# Side-chain substitutions in a nanobody against a HigA antitoxin

A protein surface that mixes nonpolar side chains with charged ones poses two chemical problems at once: a binder must exclude water from the former without leaving the latter buried and unpaired. The target here, a HigA family addiction module antitoxin from Hyphomicrobiales, presents such a mixture across its helices and loops. The binder is a nanobody (VHH).

Target sequence: MRTVTHPGKMLKYEFLDELGISARELARSMNVPPNRVTTLLNGTRGMTADTAIRLEKVLGVSAEFWMRLQDAHDLSRAQNENDYTGLARRKELECA

Starting nanobody sequence: QVQLQESGGGLVQAGGSLRLSCAASGSKLFDILTDWDRQAPGKQRELVATITTDDYATYADSVKGRFTISRDNAKNTVYLQMNSLKPEDTAVYYCNAWEFRRGMKSQKYWGQGTQVTVSS

Folding the sequences together gives this model.
Amino acid sequence: MRTVTHPGKMLKYEFLDELGISARELARSMNVPPNRVTTLLNGTRGMTADTAIRLEKVLGVSAEFWMRLQDAHDLSRAQNENDYTGLARRKELECA
Amino acid sequence: QVQLQESGGGLVQAGGSLRLSCAASGSKLFDILTDWDRQAPGKQRELVATITTDDYATYADSVKGRFTISRDNAKNTVYLQMNSLKPEDTAVYYCNAWEFRRGMKSQKYWGQGTQVTVSS
Repeated sequence: MRTVTHPGKMLKYEFLDELGISARELARSMNVPPNRVTTLLNGTRGMTADTAIRLEKVLGVSAEFWMRLQDAHDLSRAQNENDYTGLARRKELECA
Repeated sequence: QVQLQESGGGLVQAGGSLRLSCAASGSKLFDILTDWDRQAPGKQRELVATITTDDYATYADSVKGRFTISRDNAKNTVYLQMNSLKPEDTAVYYCNAWEFRRGMKSQKYWGQGTQVTVSS
């Protein structure tokens, strides 16, 4: 299974490049330091709820959308990078 | 303008299978985030399955292991394969997707819905 595309790369290619908005312009609109945006766009910083809410206000794309992409990225990355098959369900939670 | 059309619903016996289709026209919608939701009479709409970019899929606990969401980009269509159907799966099923267009706000589009009825 492939790791799902990082939401920051989605933001860069589907929104900023298409709208002609620079990372610096976006950071100014979001009232955050420019490196917070540039590290998001290159995929080294995760999409947080605070960032998602700011993006909703500035770009009109719901915070839910961004958070769902981040969850999908994180889960797919973990599943690709780690082995969880040795973990067992707690006996208290096993179905009858 | 973008339009979503669900199809494939109907009446089926418990234990049976159906495959729902959601076809998009007017845009390539299904590259990013597409959901199947359902709404039973008198209940709130619930998320059933999601497919994201790179074909990563997630499911509600109530359907996990029985339903499979998939995508065919060549046909601009998303599917929901529903196996081992139960009367509790009876609902109107809706697909929805986000549309992204240059110079416009993103918008979420919903289909008209397709009825699935599972008899005991």

All structures and effects on binding are computed, and only experiments could confirm them. Numbering is sequential along each chain and follows no antibody scheme. Each round mutates the best design so far, called the parent, and is judged against it. Mutated residues always belong to the binder.

## 1. Leu33 to Asn

Mutating Leu33 to Asn in CDR1 is predicted to be deleterious, and the starting design remains the parent. A polar amide replaces a hydrocarbon side chain of similar size. Neither design can be placed reliably on the target, so no contact explains the difference.

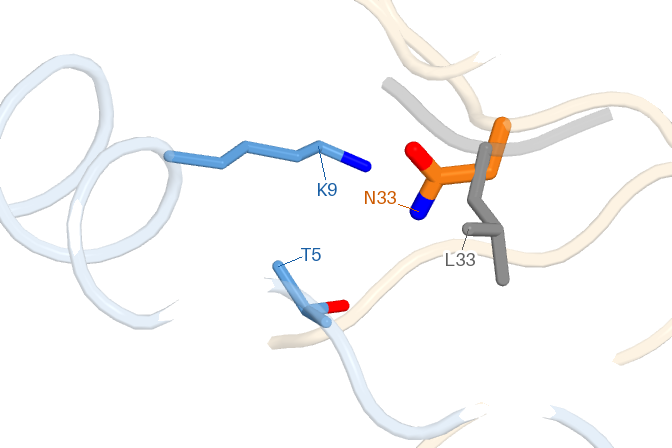
Leu33 to Asn, with the old binder laid onto the new pose, showing the old side chain in gray, the new one in orange and target Thr5 and Lys9 in blue. In every panel, a dashed line is a polar contact in that particular model; the discussion ignores those that don't recur across predictions.

## 2. Ile32 to Met, Asp54 to Trp and Arg102 to His

The variant combining Ile32 to Met, Asp54 to Trp and Arg102 to His is expected to be a weaker binder and is set aside. These mutations, one in each CDR, remove two charges and add a bulky indole. The binding mode remains unresolved, and none of them can be blamed individually.

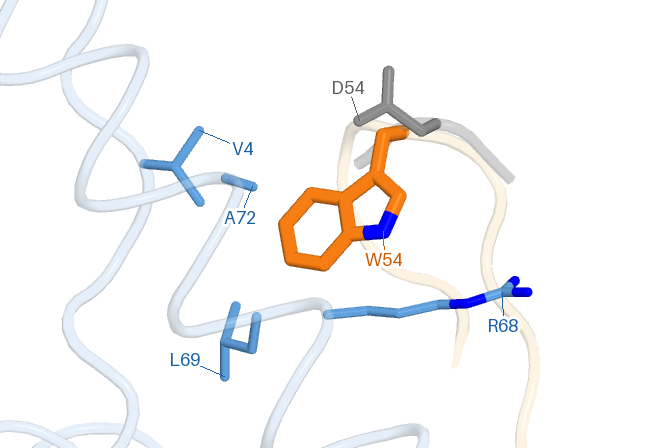
Asp54 to Trp, with the old binder laid onto the new pose, beside target Val4, Arg68, Leu69 and Ala72.

## 3. Asp54 to Glu and Ser106 to Val

With Asp54 to Glu in CDR2 and Ser106 to Val in CDR3, predicted affinity rises, and both are carried forward. The model now gives a defined complex, in which binder Glu54 hydrogen-bonds to target Thr5 and binder Val106 rests against target Val61.

Glutamate reaches one methylene farther than aspartate, while valine offers a nonpolar partner to a nonpolar target residue. Either could help, but this round does not separate them.

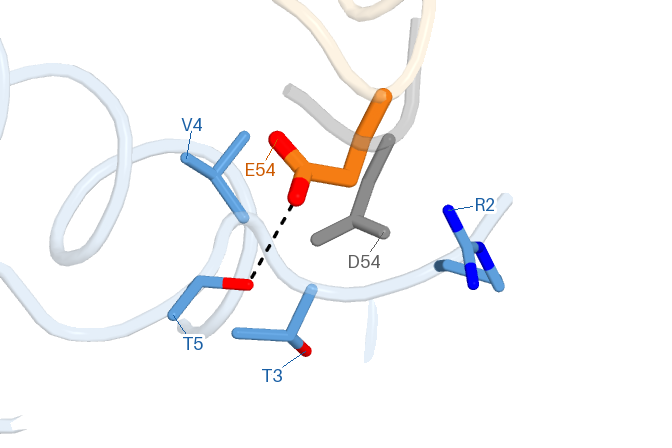
Asp54 to Glu beside target Arg2, Thr3, Val4 and Thr5.

## 4. Tyr56 to Phe

Tyr56 to Phe in CDR2 is predicted to stabilize the complex and is retained. Both rings lie against target Met1, Val4, Ala72, Leu75, Ser76 and Gln79, but removing the hydroxyl sacrifices a hydrogen bond to Gln79. In this largely nonpolar patch, that bond may not repay the cost of stripping water from the hydroxyl.

Salt bridges also appear elsewhere and may contribute, joining binder framework residue Asp61 to target Arg89 and binder Arg102 to target Glu14.

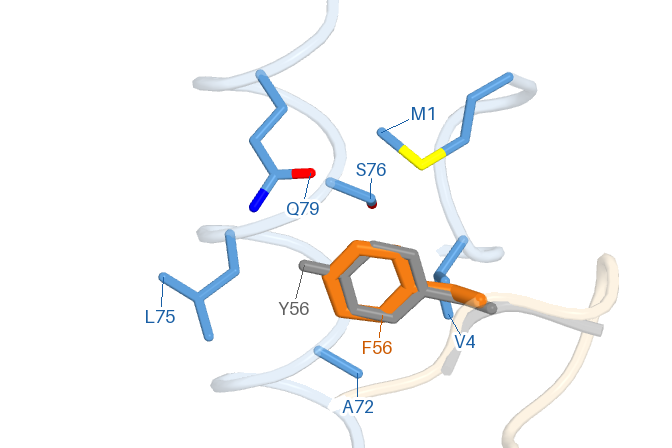
Tyr56 to Phe among target Met1, Val4, Ala72, Leu75, Ser76 and Gln79.

## 5. Arg101 to Leu

Arg101 to Leu in CDR3 is predicted to be beneficial, giving a new parent. Neither side chain touches the target consistently, so the effect is probably indirect, perhaps through the shape of the loop.

Binder Met104 gains contact with target Phe15 and Glu18, and binder Thr52 with target Val4. Meanwhile, binder Arg102 gives up its salt bridges to target Glu14 and Glu18.

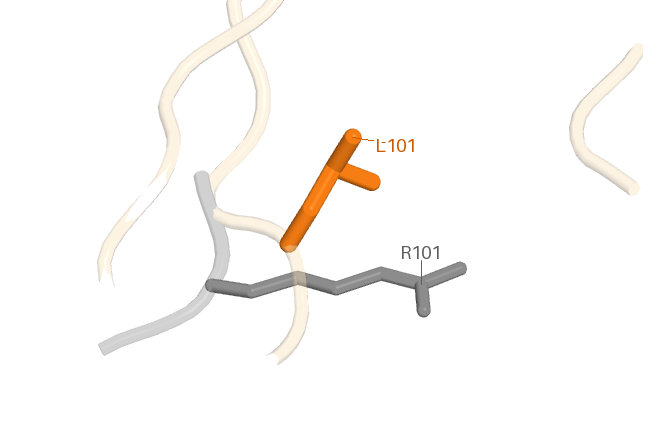
Arg101 to Leu, with no target residue near enough to be drawn.

## 6. Trp98 to Phe

On mutation of Trp98 to Phe in CDR3, predicted affinity falls sharply, so tryptophan stays. In the parent, the indole lies against target Ser62, Glu64 and Phe65, whereas the variant has no dependable binding geometry. Aromatic character alone seems insufficient here, possibly because the smaller ring cannot span the same surface.

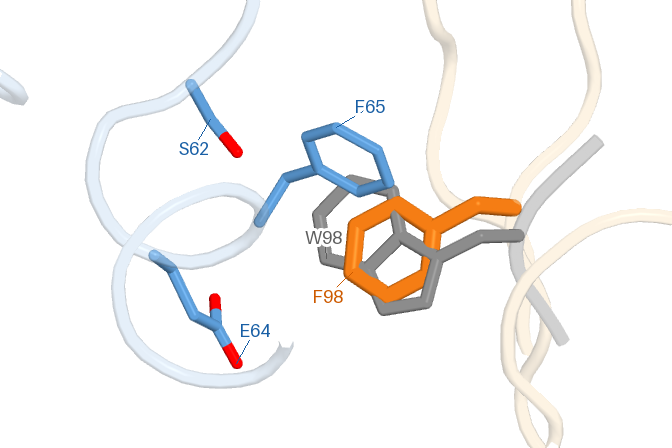
Trp98 to Phe beside target Ser62, Glu64 and Phe65.

## 7. Glu54 to Asp

Reverting Glu54 to Asp is predicted to destabilize the complex, and glutamate is kept. Both residues contact target Arg2 and Val4 and hydrogen-bond to the backbone of target Thr5. Aspartate gains a salt bridge with Arg2 but loses the hydrogen bond to the Thr5 side chain.

The longer reach of glutamate appears to be worth more than the new ion pair. This reversion also suggests that Glu54 contributes to the result of round 3.

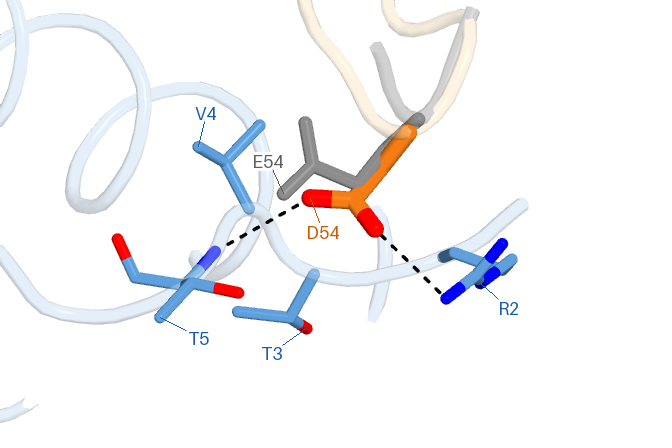
Glu54 to Asp beside target Arg2, Thr3, Val4 and Thr5.

## 8. Lys108 to Phe

Lys108 to Phe in CDR3 is predicted to be strongly deleterious and is discarded. The parent's lysine forms a salt bridge with target Glu64, despite lying near the like charge of target Arg68. Phenylalanine cannot pair with the carboxylate, which may be why the model no longer settles on a reliable complex.

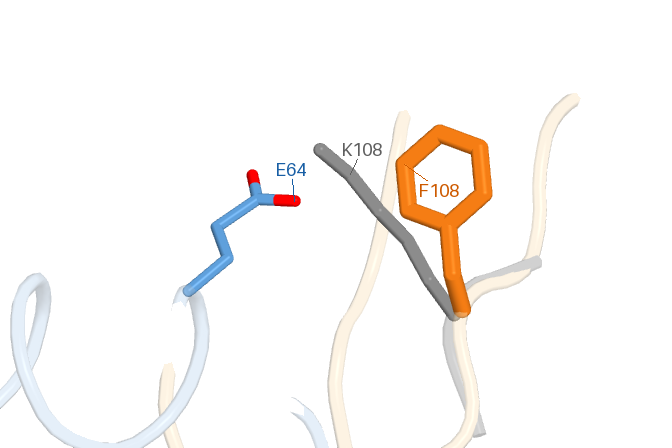
Lys108 to Phe near target Glu64, with the variant laid onto the parent's pose.

## 9. Leu33 to Ile, Thr52 to Tyr and Met104 to Arg

When Leu33 to Ile, Thr52 to Tyr and Met104 to Arg are made together, predicted affinity increases, and all three pass into the parent. Binder Ile33 keeps leucine's contacts with target Arg68 and Leu69. Binder Tyr52 meets target Ala72, whereas threonine meets target Val4, and binder Glu54 also loses contact with Val4.

Binder Arg104 lies along target Phe15, Glu18 and Leu19, as methionine does, and adds a salt bridge to Glu18. A long aliphatic stem with a cationic tip plausibly suits this mixed patch, although the gain cannot be assigned to any one mutation.

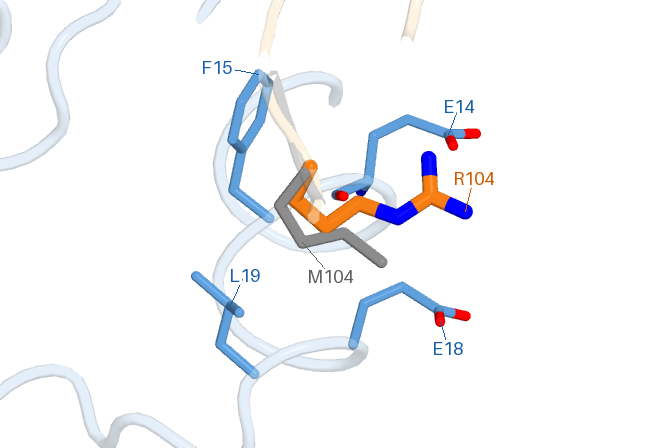
Met104 to Arg beside target Glu14, Phe15, Glu18 and Leu19.

## 10. Thr53 to Val, Val106 to Met and Lys108 to His

Combining Thr53 to Val, Val106 to Met and Lys108 to His is expected to give a weaker binder, and the parent is unchanged. Binder Val53 packs against target Val4, and binder Met106 keeps valine's contacts with target Phe15, Val61 and Phe65. Binder His108, shorter than lysine and mostly uncharged at neutral pH, loses the salt bridge to target Glu64.

That loss is a plausible cause in light of round 8, but it is not isolated. Packing also shifts elsewhere, with binder Ile32 replacing binder Phe100 against target Met10.

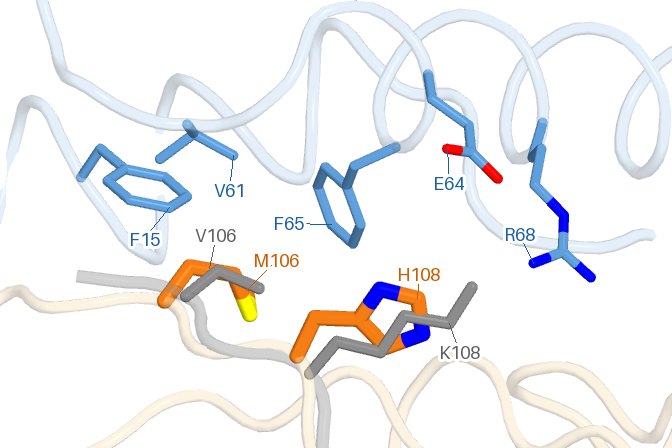
Val106 to Met and Lys108 to His near target Phe15, Val61, Glu64, Phe65 and Arg68.

## 11. Arg104 to Leu

Arg104 to Leu is predicted to be neutral, so arginine remains. Leucine still touches target Glu18 and Leu19 but lacks both the salt bridge and the contact with target Phe15. The ion pair gained in round 9 therefore seems dispensable, perhaps because water competes for both charges.

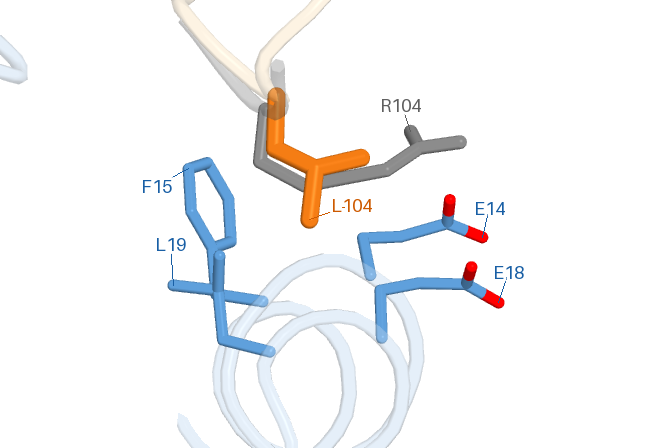
Arg104 to Leu beside target Glu14, Phe15, Glu18 and Leu19.

## 12. Phe100 to Leu

Phe100 to Leu in CDR3 raises predicted affinity and is adopted. Leucine contacts the same target residues as the ring: Met10, Glu14 and Phe15. Nearby, binder Arg102 settles against target Glu14 and Glu18 and regains its salt bridge to Glu14, while binder Val106 loses touch with target Phe15. The smaller side chain may let the loop sit more favorably along this acidic helix.

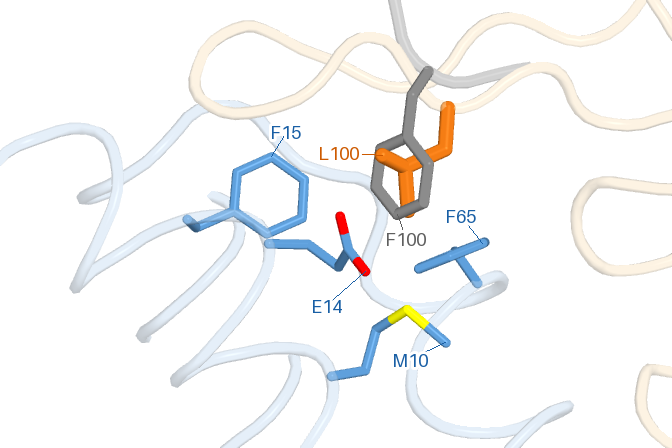
Phe100 to Leu among target Met10, Glu14, Phe15 and Phe65.

## 13. Thr53 to Ser

With Thr53 to Ser in CDR2, predicted affinity decreases, and threonine is retained. Threonine only grazes target Val4 and Thr5, and serine makes no lasting contact. Binder Glu54 regains target Val4, but binder Leu100 loses target Met10. The direct contacts explain little, though threonine's β-branch may help to hold the loop in shape.

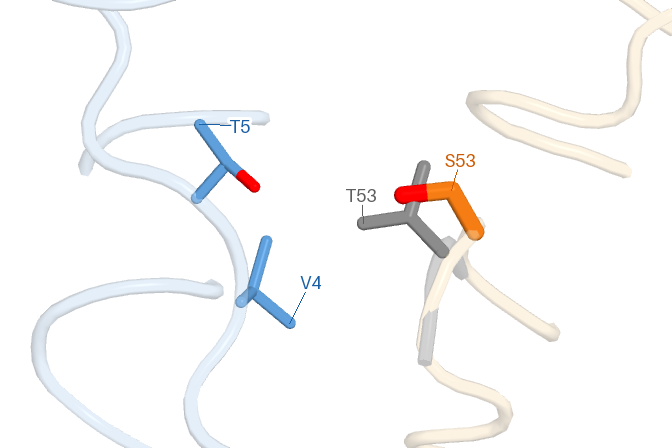
Thr53 to Ser near target Val4 and Thr5.

## 14. Lys108 to Arg

Lys108 to Arg leaves predicted affinity essentially unchanged, and the parent keeps lysine. Both cations form a salt bridge with target Glu64 and lie close to target Arg68. Taken with the phenylalanine and histidine variants, this suggests that positive charge matters more here than the exact group carrying it.

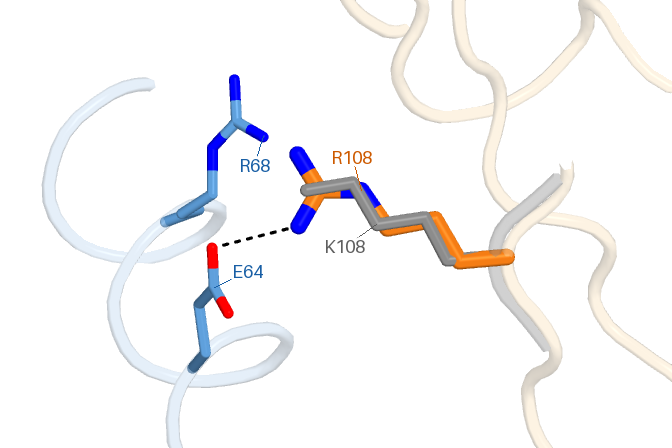
Lys108 to Arg beside target Glu64 and Arg68.

## 15. Phe30 to Thr

Phe30 to Thr in CDR1 is predicted to be neutral and is not carried forward. Neither residue engages the target steadily, which probably explains why so large a chemical change is tolerated. Packing gained by binder Ile33 and Glu54 may offset that lost by binder Leu100 and Arg102.

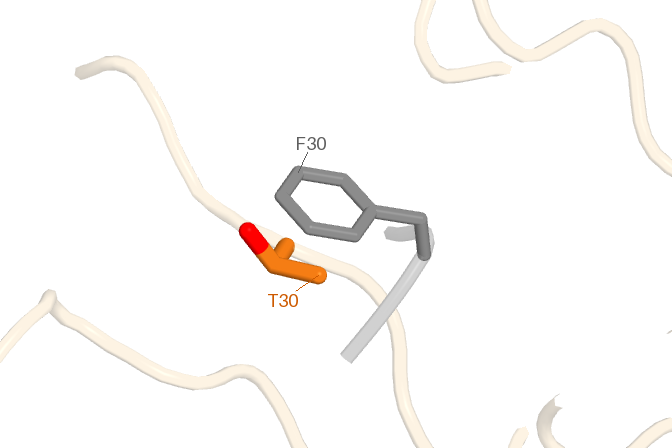
Phe30 to Thr, with the old binder laid onto the new pose and no target residue near enough to be drawn.

## 16. Phe56 to Asn

Phe56 to Asn is predicted to destabilize the complex severely, and phenylalanine stays. Asparagine still touches target Met1 and Val4 and hydrogen-bonds to the backbone of target Arg2, but it no longer reaches target Ala72, Leu75, Ser76 or Gln79.

Binder Thr53 gains a hydrogen bond to target Thr5, while binder Glu54 trades its bond to the Thr5 backbone for a salt bridge with target Arg2. These polar contacts apparently cannot replace a ring that spans from the target's N-terminal segment to a neighboring helix.

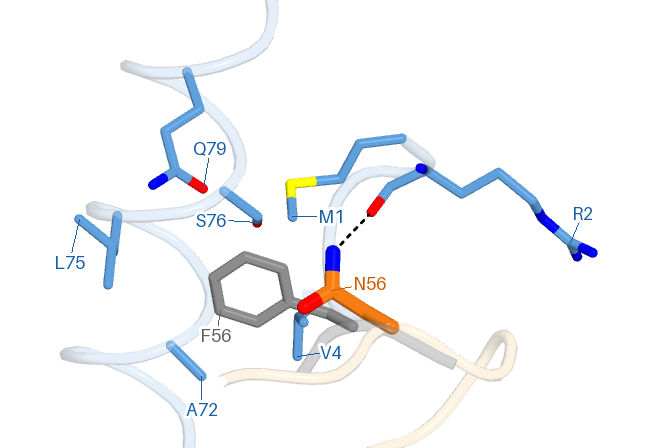
Phe56 to Asn among target Met1, Arg2, Val4, Ala72, Leu75, Ser76 and Gln79.

## 17. Thr53 to Ile

The Thr53 to Ile variant is expected to bind about as well as the parent, which is retained. Isoleucine brushes target Val4 and Thr5, as threonine does, and just reaches target Met10. Since serine keeps the hydroxyl and isoleucine keeps the β-branch, branching or bulk seems the more useful property.

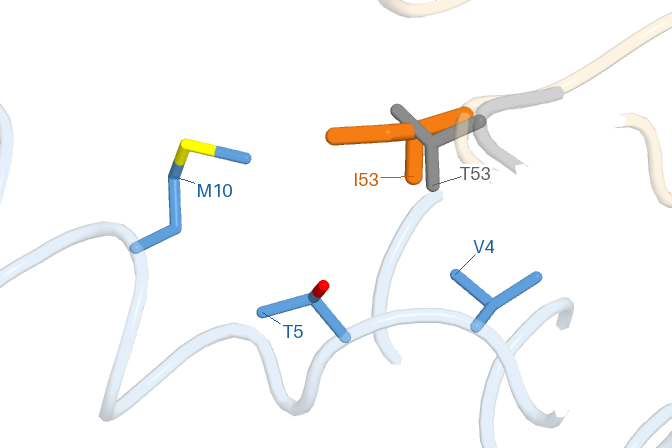
Thr53 to Ile near target Val4, Thr5 and Met10.

## The resulting design and the target's preferences

The best design overall comes from round 12 and is expected to be a much stronger binder than the starting nanobody. It carries Leu33 to Ile, Thr52 to Tyr, Asp54 to Glu, Tyr56 to Phe, Phe100 to Leu, Arg101 to Leu, Met104 to Arg and Ser106 to Val.

Final sequence: QVQLQESGGGLVQAGGSLRLSCAASGSKLFDIITDWDRQAPGKQRELVATIYTEDFATYADSVKGRFTISRDNAKNTVYLQMNSLKPEDTAVYYCNAWELLRGRKVQKYWGQGTQVTVSS

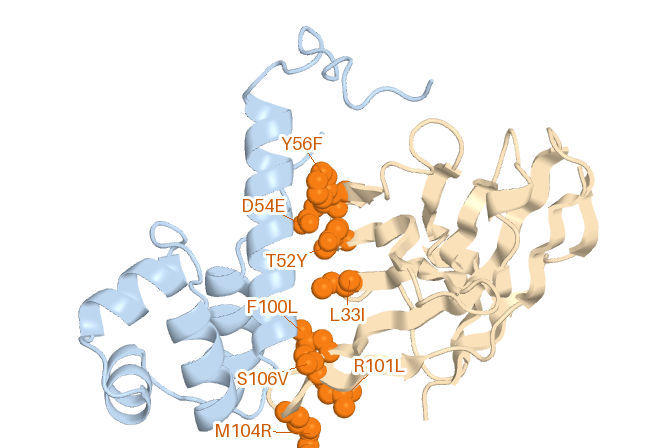
The final complex, with the target in pale blue, the binder in pale orange and side chains that differ from the start as orange spheres.

The predictions favor two aromatic anchors on the binder: Phe56 between the target's N-terminus and the helix bearing Ala72 through Gln79, and Trp98 against target Ser62, Glu64 and Phe65. Aliphatic residues at binder positions 32, 33, 100 and 106 extend the nonpolar contact. Leucine is preferred to phenylalanine at 100 and, apparently indirectly, to arginine at 101.

Among polar groups, the predictions favor glutamate at binder position 54 to reach target Thr5, and lysine or arginine at 108 to pair with target Glu64. The modelled complex also pairs binder Asp35 and Thr50 with target Arg68, binder Asp61 with target Arg89, and binder Arg102 with target Glu14 and Glu18, although none of these is tested alone. Binder positions 30 and 104 appear tolerant, and position 53 accepts β-branched threonine or isoleucine.

The changes the predictions most disfavor are shrinking either aromatic anchor and replacing the cation at 108 with a nonpolar ring. Shortening Glu54 or trimming Thr53 to serine carries a smaller predicted cost.